# Reading an Antibody Interface on a Metal-Binding Protein

The surface covered by the binder runs from a helix of the target, through the loop that follows it, and on to a short strand and its surroundings. It mixes charged side chains with hydrophobic ones. The target is a metal-binding protein, and the binder is an antibody Fv with a heavy chain (HC) and a light chain (LC).

Target sequence: MTHGHEVLHMMEGHSYPTRESLIEAIIRRFGPEELFYTCSAEGMTAAELVDFLEARGKFMPAGGDGFTADASKICNH

Starting design: VH: QVQLQQSGPRLVRPSQTLSLTCAISGDSITKNINYWSWIRQSPSRGLEWLGRTLYSRSWTNDYAVSVKSRITVNPDTSRNQFTLQLNSVTPEDTALYYCARLGLIRDTGVYAFDYWGQGTLVTVSS VL: QSALTQPASVSGSPGQSITISCTGTSSDIGIFDFVSWYQQHPDKAPKVLLYEVSKRPSGVSSRFSGSKSGNTASLTISGLQAEDQADYHCSSYSLNTKRVFGGGTKLTVL

Backbone model:
């Protein structure tokens, strides 16, 4: 399993136009069957992780109508 | 040792439901790193992925577009098995049906179909 | 209809090299590098030969190699041997339909 902060690191410096574009990028980087975990959850698919991170406020607007990782995404937890 | 043992009828009549079972030993269906899949094989279409189930935070199912309106894959945690149900079958559904695990190859972090059931030849005919 | 197109059959003599192609749409094979190849002997379940286009699991001969360019992946078998006579299937991850397979290729060793 891959820690969800690895996805936040992948997003830094990039703009993602849609949720689907982020899911595609995660699949390309980590593989289509990779599962993800955080301090409070494990066994998430890429789509589940994206929804989990969004619900936790980990994203912010980026240039070009897209979104990226929020600078505060690196938690001390 | 992981083993997949298939069971179910070999003859199904047109318009009925094809139902097959895959029993798992040496692994747990709720181990959330493995995908439990159904694949069929025919001379005219070769191998055809039908669908899979995965336990992540809940049961997630994915189905091939070609059968999505007719297929259900059901896990049964108490029996450590999963089933295929394919509704409204026609002679075109005649095939050798396999269950298979999509699992990690030898600590590589990469997935492949590493364990397969013995196969069940299902004939759809009057 | 298979999502990925393979030749129905290929043949070669012992010691020769042969190549099997696997072609699909951009969404079925082109945009990702998750192509796998499976070898299937008669009356047996398939066995993985290659994954991620060109990588070999431990225990698979280096005579098997793979490549991909655009929407076409290729399996090459060098130094052809009698035991290589089998069916060969390509598989890919499709963004829209998940796992897809080719129609299969029967390799005959003459």
């Amino acid at each position: 399993m891959t820690h969800g902060h690895e996805v936040l690191h992948m997003m830094e410096g990039h703009s993602y136009p849609t949720r689907e574009s982020l899911i595609e990028a995660i699949i390309r980087r980590f593989g289509p069957e990779e599962l993800f975990y955080t301090c409070s959850a494990e066994g998430m698919t890429a789509a589940e992780l994206v929804d989990f991170l969004e619900a936790r406020g980990k994203f912010m607007p980026a240039g070009g109508d897209g979104f990226t990782a929020d600078a505060s995404k690196i938690c001390n937890h | 040792q992981v083993q997949l043992q298939q069971s179910g009828p070999r003859l199904v009549r047109p318009s009925q439901t094809l139902s097959l079972t895959c029993a798992i030993s040496g692994d747990s269906i709720t181990k959330n790193i493995n995908y439990w899949s159904w694949i069929r094989q025919s001379p005219s279409r070769g191998l055809e992925w039908l669908g899979r189930t995965l336990y992540s935070r809940s049961w997630t199912n994915d189905y091939a577009v070609s059968v999505k309106s007719r297929i259900t894959v059901n896990p049964d945690t108490s029996r450590n098995q999963f089933t295929l149900q394919l509704n409204s079958v026609t002679p075109e559904d005649t095939a050798l049906y396999y269950c298979a695990r999509l699992g990690l190859i030898r600590d590589t972090g990469v997935y492949a179909f590493d364990y397969w059931g013995q196969g069940t030849l299902v004939t759809v005919s009057s | 209809q298979s999502a990925l197109t393979q030749p129905a059959s290929v043949s070669g003599s012992p010691g020769q090299s042969i190549t099997i192609s696997c072609t699909g749409t951009s969404s079925d094979i082109g945009i990702f590098d998750f192509v796998s190849w499976y070898q299937q002997h008669p009356d047996k379940a398939p066995k993985v030969l290659l994954y991620e286009v060109s990588k070999r699991p431990s225990g698979v001969s280096s005579r098997f190699s793979g490549s991909k360019s655009g929407n076409t992946a290729s399996l090459t078998i060098s130094g052809l041997q009698a035991e290589d006579q089998a069916d060969y299937h390509c598989s890919s991850y499709s963004l829209n339909t998940k796992r897809v397979f080719g129609g299969g290729t029967k390799l005959t060793v003459l």

All structures and outcomes here are computed from models of the binding interface, and none is measured. Binder residues carry HC or LC, while residues without a chain label belong to the target. Numbering is sequential along each chain and follows no antibody scheme. Each round makes one mutation in the baseline, the best design so far. The first baseline is the starting design, which cannot be placed reliably on the target.

## Round 1

Q: What does HC-independent CDR-L1 mutation LC I31→L do to the starting design?

A: The mutant is predicted to bind more tightly and becomes the baseline. It now takes up a defined position, with a hydrogen bond from the backbone of LC L31 to target R28. Isoleucine has the same backbone groups, so the benefit is probably indirect: moving the side-chain branch away from the main chain may help the loop settle against the helix.

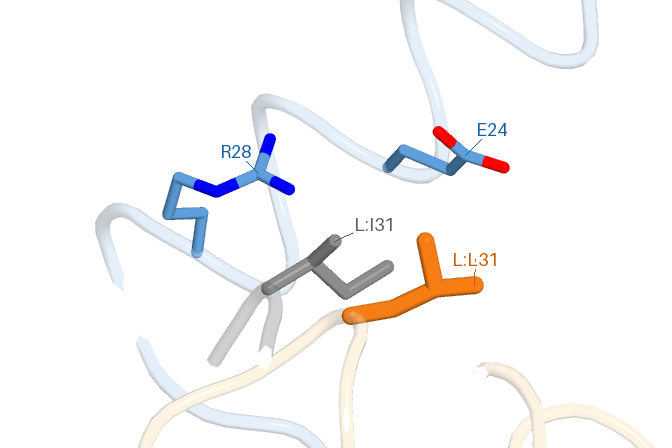
LC I31→L, with the old side chain in gray, the new one in orange, and target E24 and R28 in blue. Only one of the repeated predictions is pictured each time, with dashes for its possible hydrogen bonds; a bond that most other predictions lack is treated as absent in the text.

## Round 2

Q: HC L54→Y puts an aromatic ring into CDR-H2. How does the design fare?

A: Predicted binding is much stronger, and the tyrosine is carried forward. Both leucine and tyrosine rest against target L35, but now HC I33 in CDR-H1 does too. The broad ring may help organize a more complete hydrophobic cover over this loop residue.

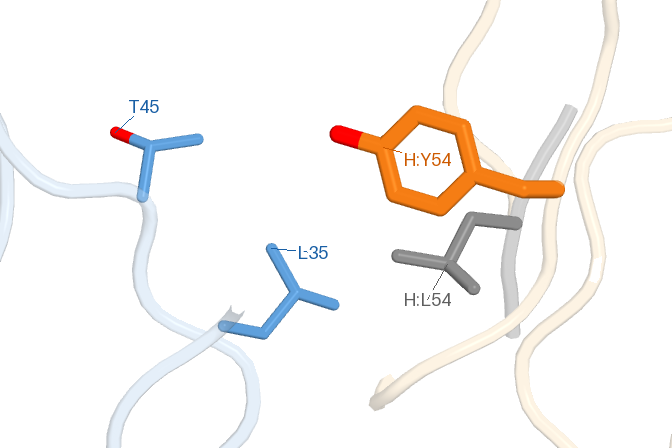
HC L54→Y beside target L35 and T45.

## Round 3

Q: What follows when LC F34→W enlarges a ring in CDR-L1?

A: Predicted binding is essentially unchanged, and the baseline keeps phenylalanine. LC F34 lies against target I27, R28, G31 and P32, where the helix gives way to the loop. Tryptophan retains the packing on G31 and P32 and trades the rest for a hydrogen bond to the I27 backbone. The gain and loss may roughly cancel.

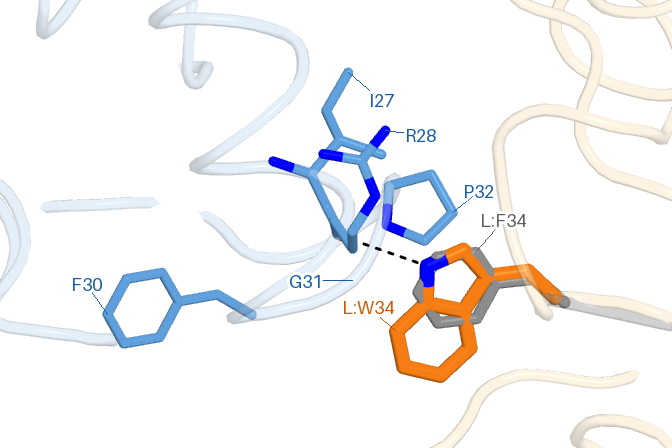
LC F34→W with target I27, R28, F30, G31 and P32.

## Round 4

Q: HC L102→A trims a CDR-H3 side chain to a methyl group. What is the effect?

A: The design is predicted to bind far more weakly, so leucine stays. HC L102 presses against target E33, whereas the alanine variant has no trustworthy placement at all. Glutamate has a nonpolar stretch beneath its charged tip, and alanine is probably too short to cover it.

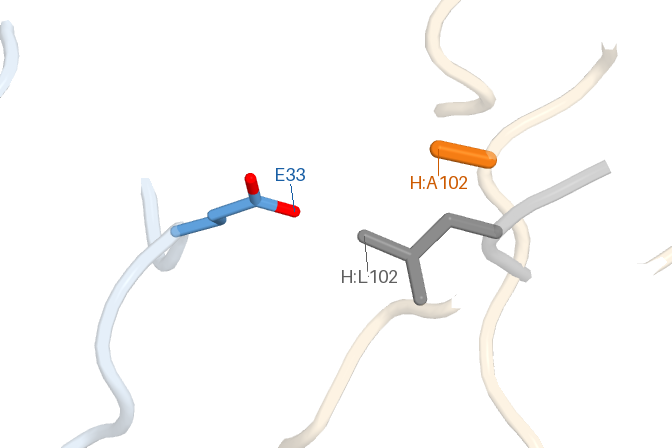
HC L102→A next to target E33.

## Round 5

Q: How does a negative charge in CDR-L1, introduced by LC L31→E, compare with the baseline?

A: Predicted binding is much weaker, and LC L31 is retained. The backbone hydrogen bond to target R28 survives, but the new glutamate sits against target E24, which is also negative. The binder shifts, and LC F34 loses its packing against R28. Repulsion between the carboxylates is a likely cause.

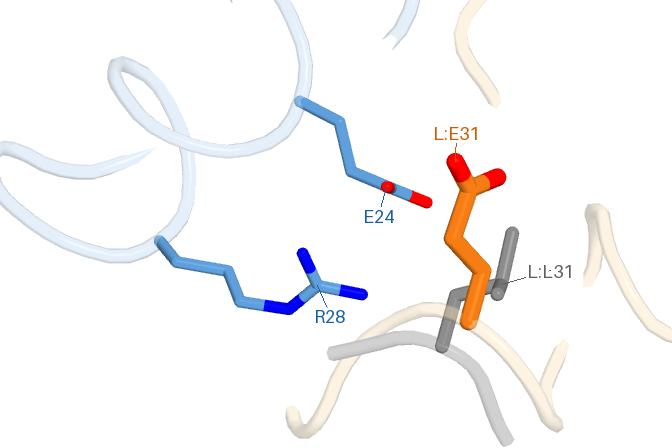
LC L31→E near target E24 and R28.

## Round 6

Q: HC Y111→W exchanges one aromatic residue for another in CDR-H3. Does it matter?

A: This variant is predicted to bind more weakly and is set aside. Either ring lies against target E33, so the contacts do not explain the difference. The bulkier indole may fit less comfortably around that glutamate.

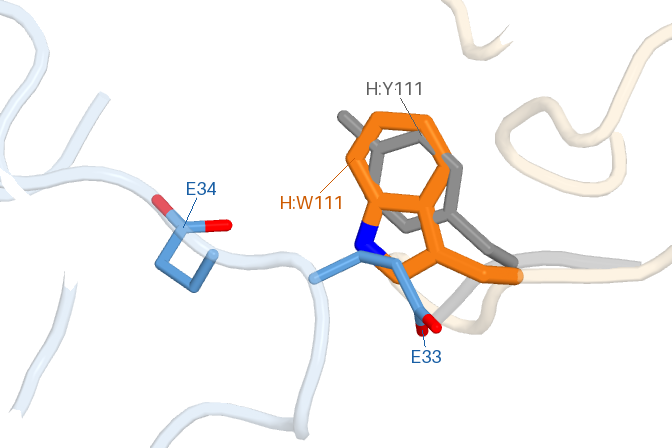
HC Y111→W with target E33 and E34.

## Round 7

Q: What happens when HC Y54→F removes a hydroxyl group from CDR-H2?

A: Predicted binding weakens, and tyrosine remains. Tyrosine packs against target L35, while phenylalanine only grazes it. The hydroxyl shows no hydrogen bond to the target, so its role may be to hold the ring where it can meet the leucine.

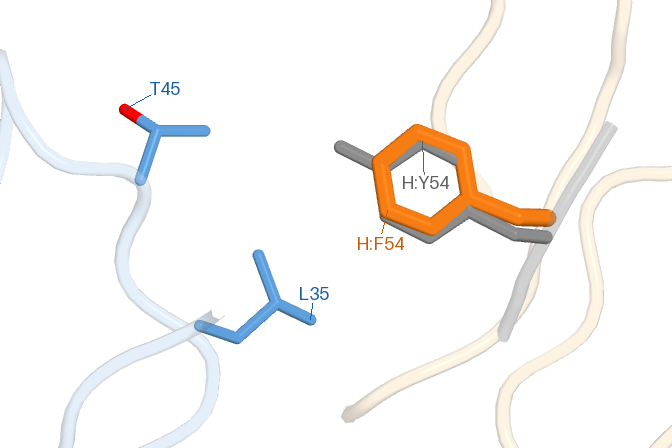
HC Y54→F alongside target L35 and T45.

## Round 8

Q: HC L102→I swaps a CDR-H3 leucine for its isomer. What is the result?

A: The mutant is predicted to bind much more weakly, leaving the baseline as it is. Isoleucine still meets target E33, and HC S56 even gains packing against target G43 and a hydrogen bond to its backbone. These contacts do not account for the loss. Taken with the alanine result, it suggests that the position needs both the reach and the shape of leucine.

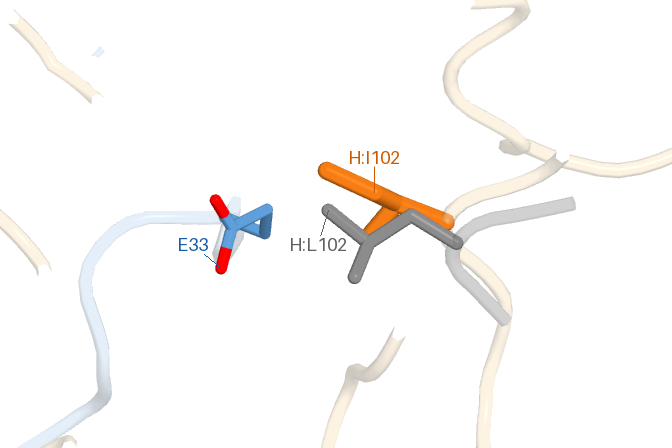
HC L102→I beside target E33.

## Round 9

Q: In CDR-L3, how does the design respond to LC Y93→W?

A: Predicted binding is far weaker, and the mutation is dropped. Tryptophan lies against target I27 and P32 just as tyrosine does, so the contacts offer no clear cause. Touching the same residues need not mean fitting them equally well, and the fused rings may be the wrong shape for this spot.

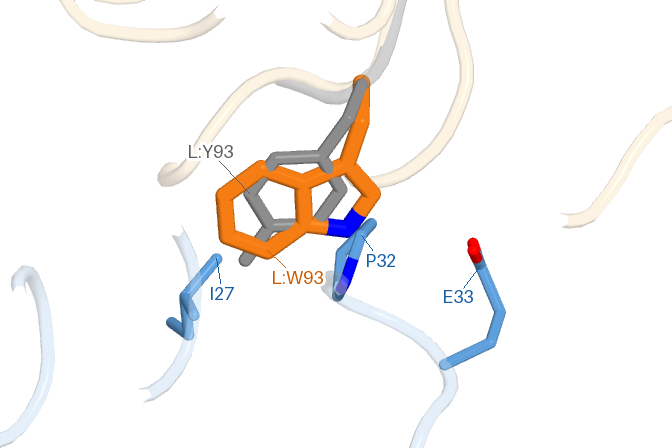
LC Y93→W with target I27, P32 and E33.

## Round 10

Q: HC R57→N places a shorter, neutral side chain in CDR-H2. What changes?

A: The design is predicted to bind more weakly, so arginine is kept. Both residues pack against target E42, and neither forms a salt bridge with it here. Arginine's length, or its positive charge near an acidic part of the target, may still be useful.

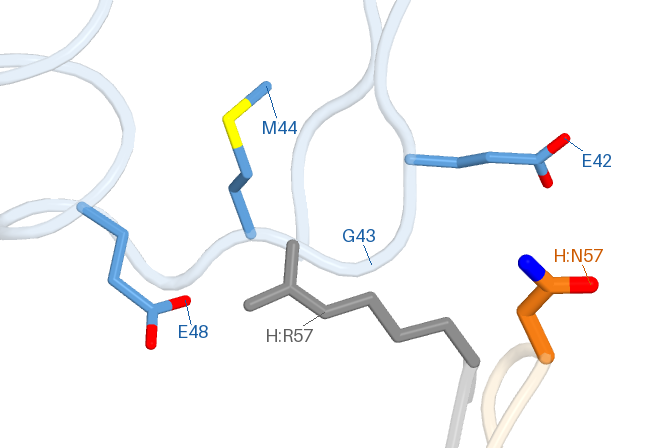
HC R57→N near target E42, G43, M44 and E48.

## Round 11

Q: What comes of adding a hydroxyl to a CDR-L1 ring with LC F34→Y?

A: Much weaker binding is predicted, and phenylalanine stays. Tyrosine hydrogen-bonds to the backbone of target I27, R28 and G31 and still packs against G31 and P32, but no longer against I27 and R28. Tryptophan gives up the same packing without a penalty, so that loss alone is an unlikely explanation. Burying the hydroxyl may cost more in lost water contacts than its new bonds repay.

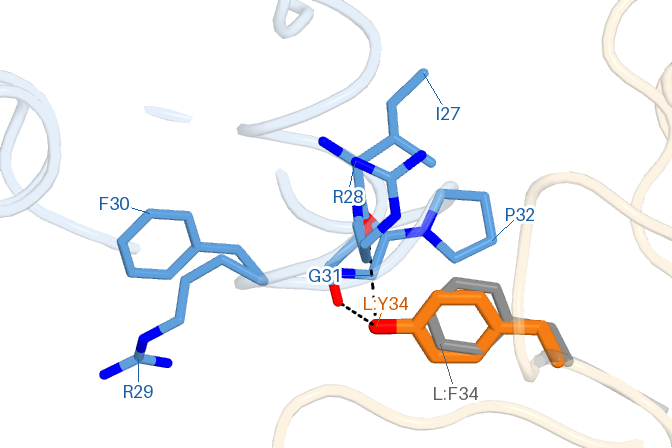
LC F34→Y among target I27, R28, R29, F30, G31 and P32.

## Round 12

Q: HC S56→G removes a small side chain from CDR-H2. How does that turn out?

A: The variant is predicted to bind more tightly and becomes the baseline. Serine only brushes target L35 and G43, and glycine is similarly faint against L35, E42 and G43. The larger change is next door, where HC R57 gains a main-chain hydrogen bond with the G43 backbone and packs against target M44. Glycine's small size and flexibility probably let the loop lie against the strand.

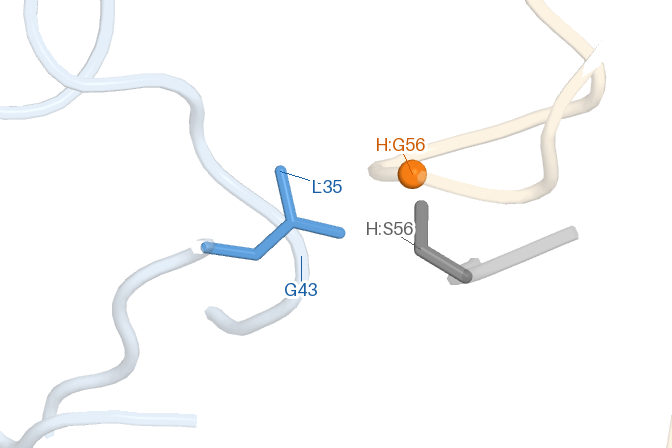
HC S56→G beside target L35 and G43.

## Round 13

Q: What does an imidazole ring do at the same position, in HC G56→H?

A: Predicted binding is weaker, so glycine is retained. Histidine packs against target M1 and G43 and hydrogen-bonds to E42, while HC R57 gains packing and a salt bridge with E42. However, HC R57 loses its backbone bond to G43 and its hold on M44, and HC Y54 no longer packs against L35. The new contacts seem to be worth less than those they displace.

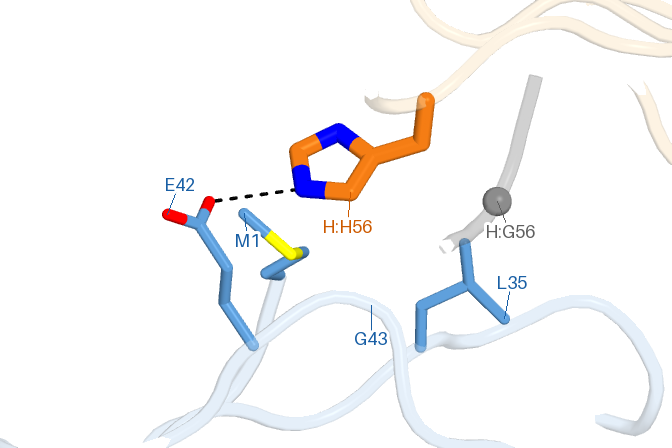
HC G56→H, with the old binder laid onto the new pose, near target M1, L35, E42 and G43.

## Round 14

Q: HC R57→Y replaces a charged CDR-H2 residue with an aromatic one. Where does that leave the design?

A: It is predicted to bind more weakly, and the baseline stands. Tyrosine rests against target E42, in place of arginine's backbone bond with G43 and packing on M44. Although that bond uses only main-chain atoms, the side chain may determine whether they line up.

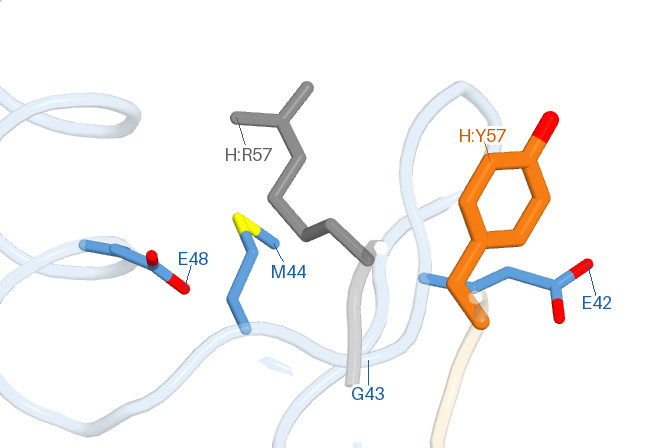
HC R57→Y with target E42, G43, M44 and E48.

## Round 15

Q: What is the effect of a small, branched residue in CDR-L3, from LC Y93→V?

A: Predicted binding weakens sharply, and tyrosine is kept. Valine meets target P32 and E33 instead of I27 and P32, and LC F32 loses its packing against target E24. The light chain thus has less contact with the helix. Since tryptophan also fares poorly, the site appears to favor tyrosine's particular size and shape.

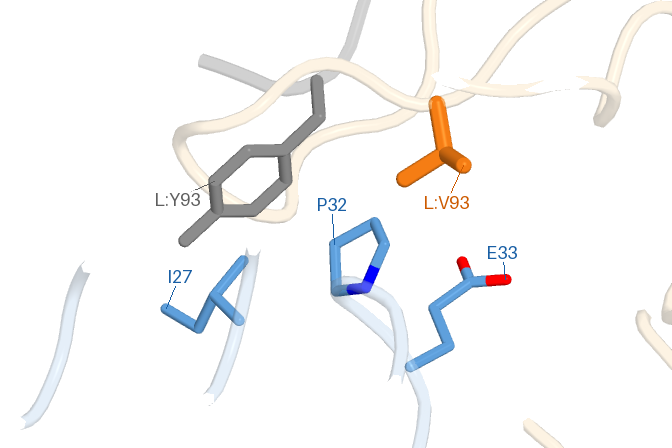
LC Y93→V near target I27, P32 and E33.

## Round 16

Q: LC L95→H makes a CDR-L3 side chain more polar. What follows?

A: The mutant is predicted to bind more weakly and is not carried forward. Leucine makes only glancing contact with target E24, and histidine has no consistent contact with the target. LC F34 also loses its packing against R28, which suggests that LC L95 helps support the neighboring loop.

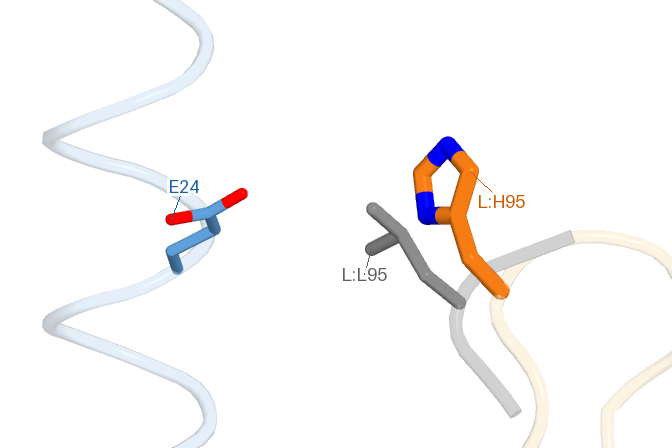
LC L95→H beside target E24.

## Round 17

Q: How does the design fare when HC G56→Y adds a phenol ring to CDR-H2?

A: Predicted binding is far weaker, and glycine stays. Where glycine hardly meets the target, tyrosine packs against M1, E42 and G43 and hydrogen-bonds to E42. As with histidine, HC R57 loses its backbone bond to G43 and its packing on M44. Of the residues tried here, only glycine supports that arrangement, probably because a side chain hinders the loop's approach.

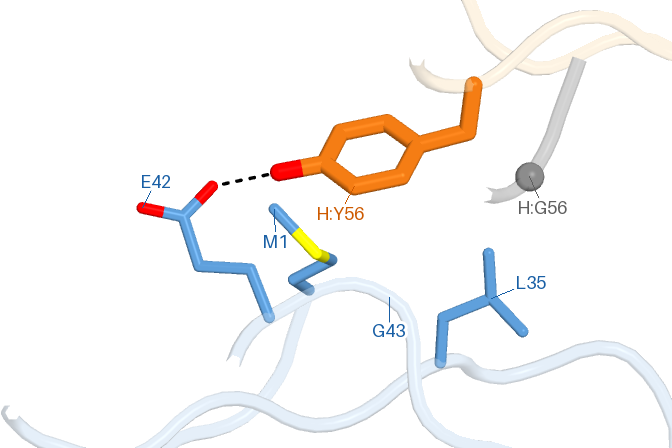
HC G56→Y, with the old binder laid onto the new pose, near target M1, L35, E42 and G43.

## The overall best design

The best design is the one from round 12, which combines LC I31→L, HC L54→Y and HC S56→G. It is predicted to bind much more tightly than the start, and its interface is modelled with confidence.

Final design: VH: QVQLQQSGPRLVRPSQTLSLTCAISGDSITKNINYWSWIRQSPSRGLEWLGRTYYGRSWTNDYAVSVKSRITVNPDTSRNQFTLQLNSVTPEDTALYYCARLGLIRDTGVYAFDYWGQGTLVTVSS VL: QSALTQPASVSGSPGQSITISCTGTSSDIGLFDFVSWYQQHPDKAPKVLLYEVSKRPSGVSSRFSGSKSGNTASLTISGLQAEDQADYHCSSYSLNTKRVFGGGTKLTVL

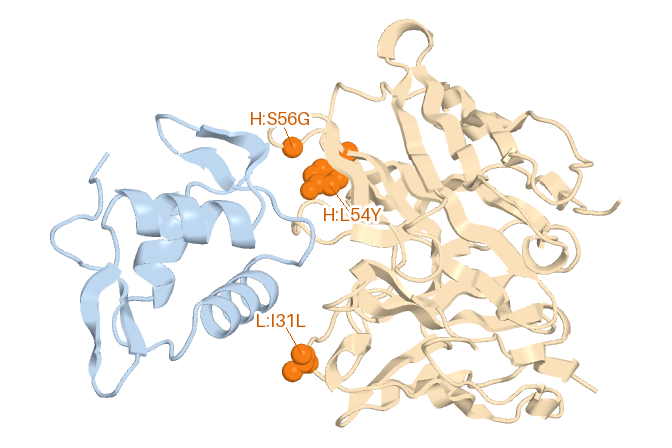
The whole final complex, with the target in pale blue, the binder in pale orange, and the side chains that differ from the start as orange spheres.

## What this target wants from a binder

Along the helix and the start of the loop, the predictions favor aromatic packing from the light chain. LC F32 covers target E24, I27 and R28, LC F34 spans I27, R28, G31 and P32, and LC Y93 meets I27 and P32. LC position 34 accepts phenylalanine or tryptophan, while LC position 93 prefers tyrosine. Leucine is favored at LC positions 31 and 95, perhaps because it shapes the loops.

Target E33 is surrounded by complementary groups. HC R52 and LC R99 form salt bridges with it, and HC Y35 packs against it and bonds to its backbone, though no round tests those residues. HC L102 and HC Y111 supply further packing, and even close substitutes weaken predicted binding.

At target L35, the predictions favor tyrosine at HC position 54, accompanied by HC I33, which also reaches M1. Along the strand, they favor glycine at HC position 56 beside HC R57, whose backbone pairs with G43 as it packs against M44.

The predictions argue against a negative charge next to target E24, tyrosine at LC position 34, rings at HC position 56, and changes of shape at HC L102 or LC Y93. Several variants gain hydrogen bonds yet are predicted to bind more weakly, so the models favor preserving the fit of the loops over adding polar contacts.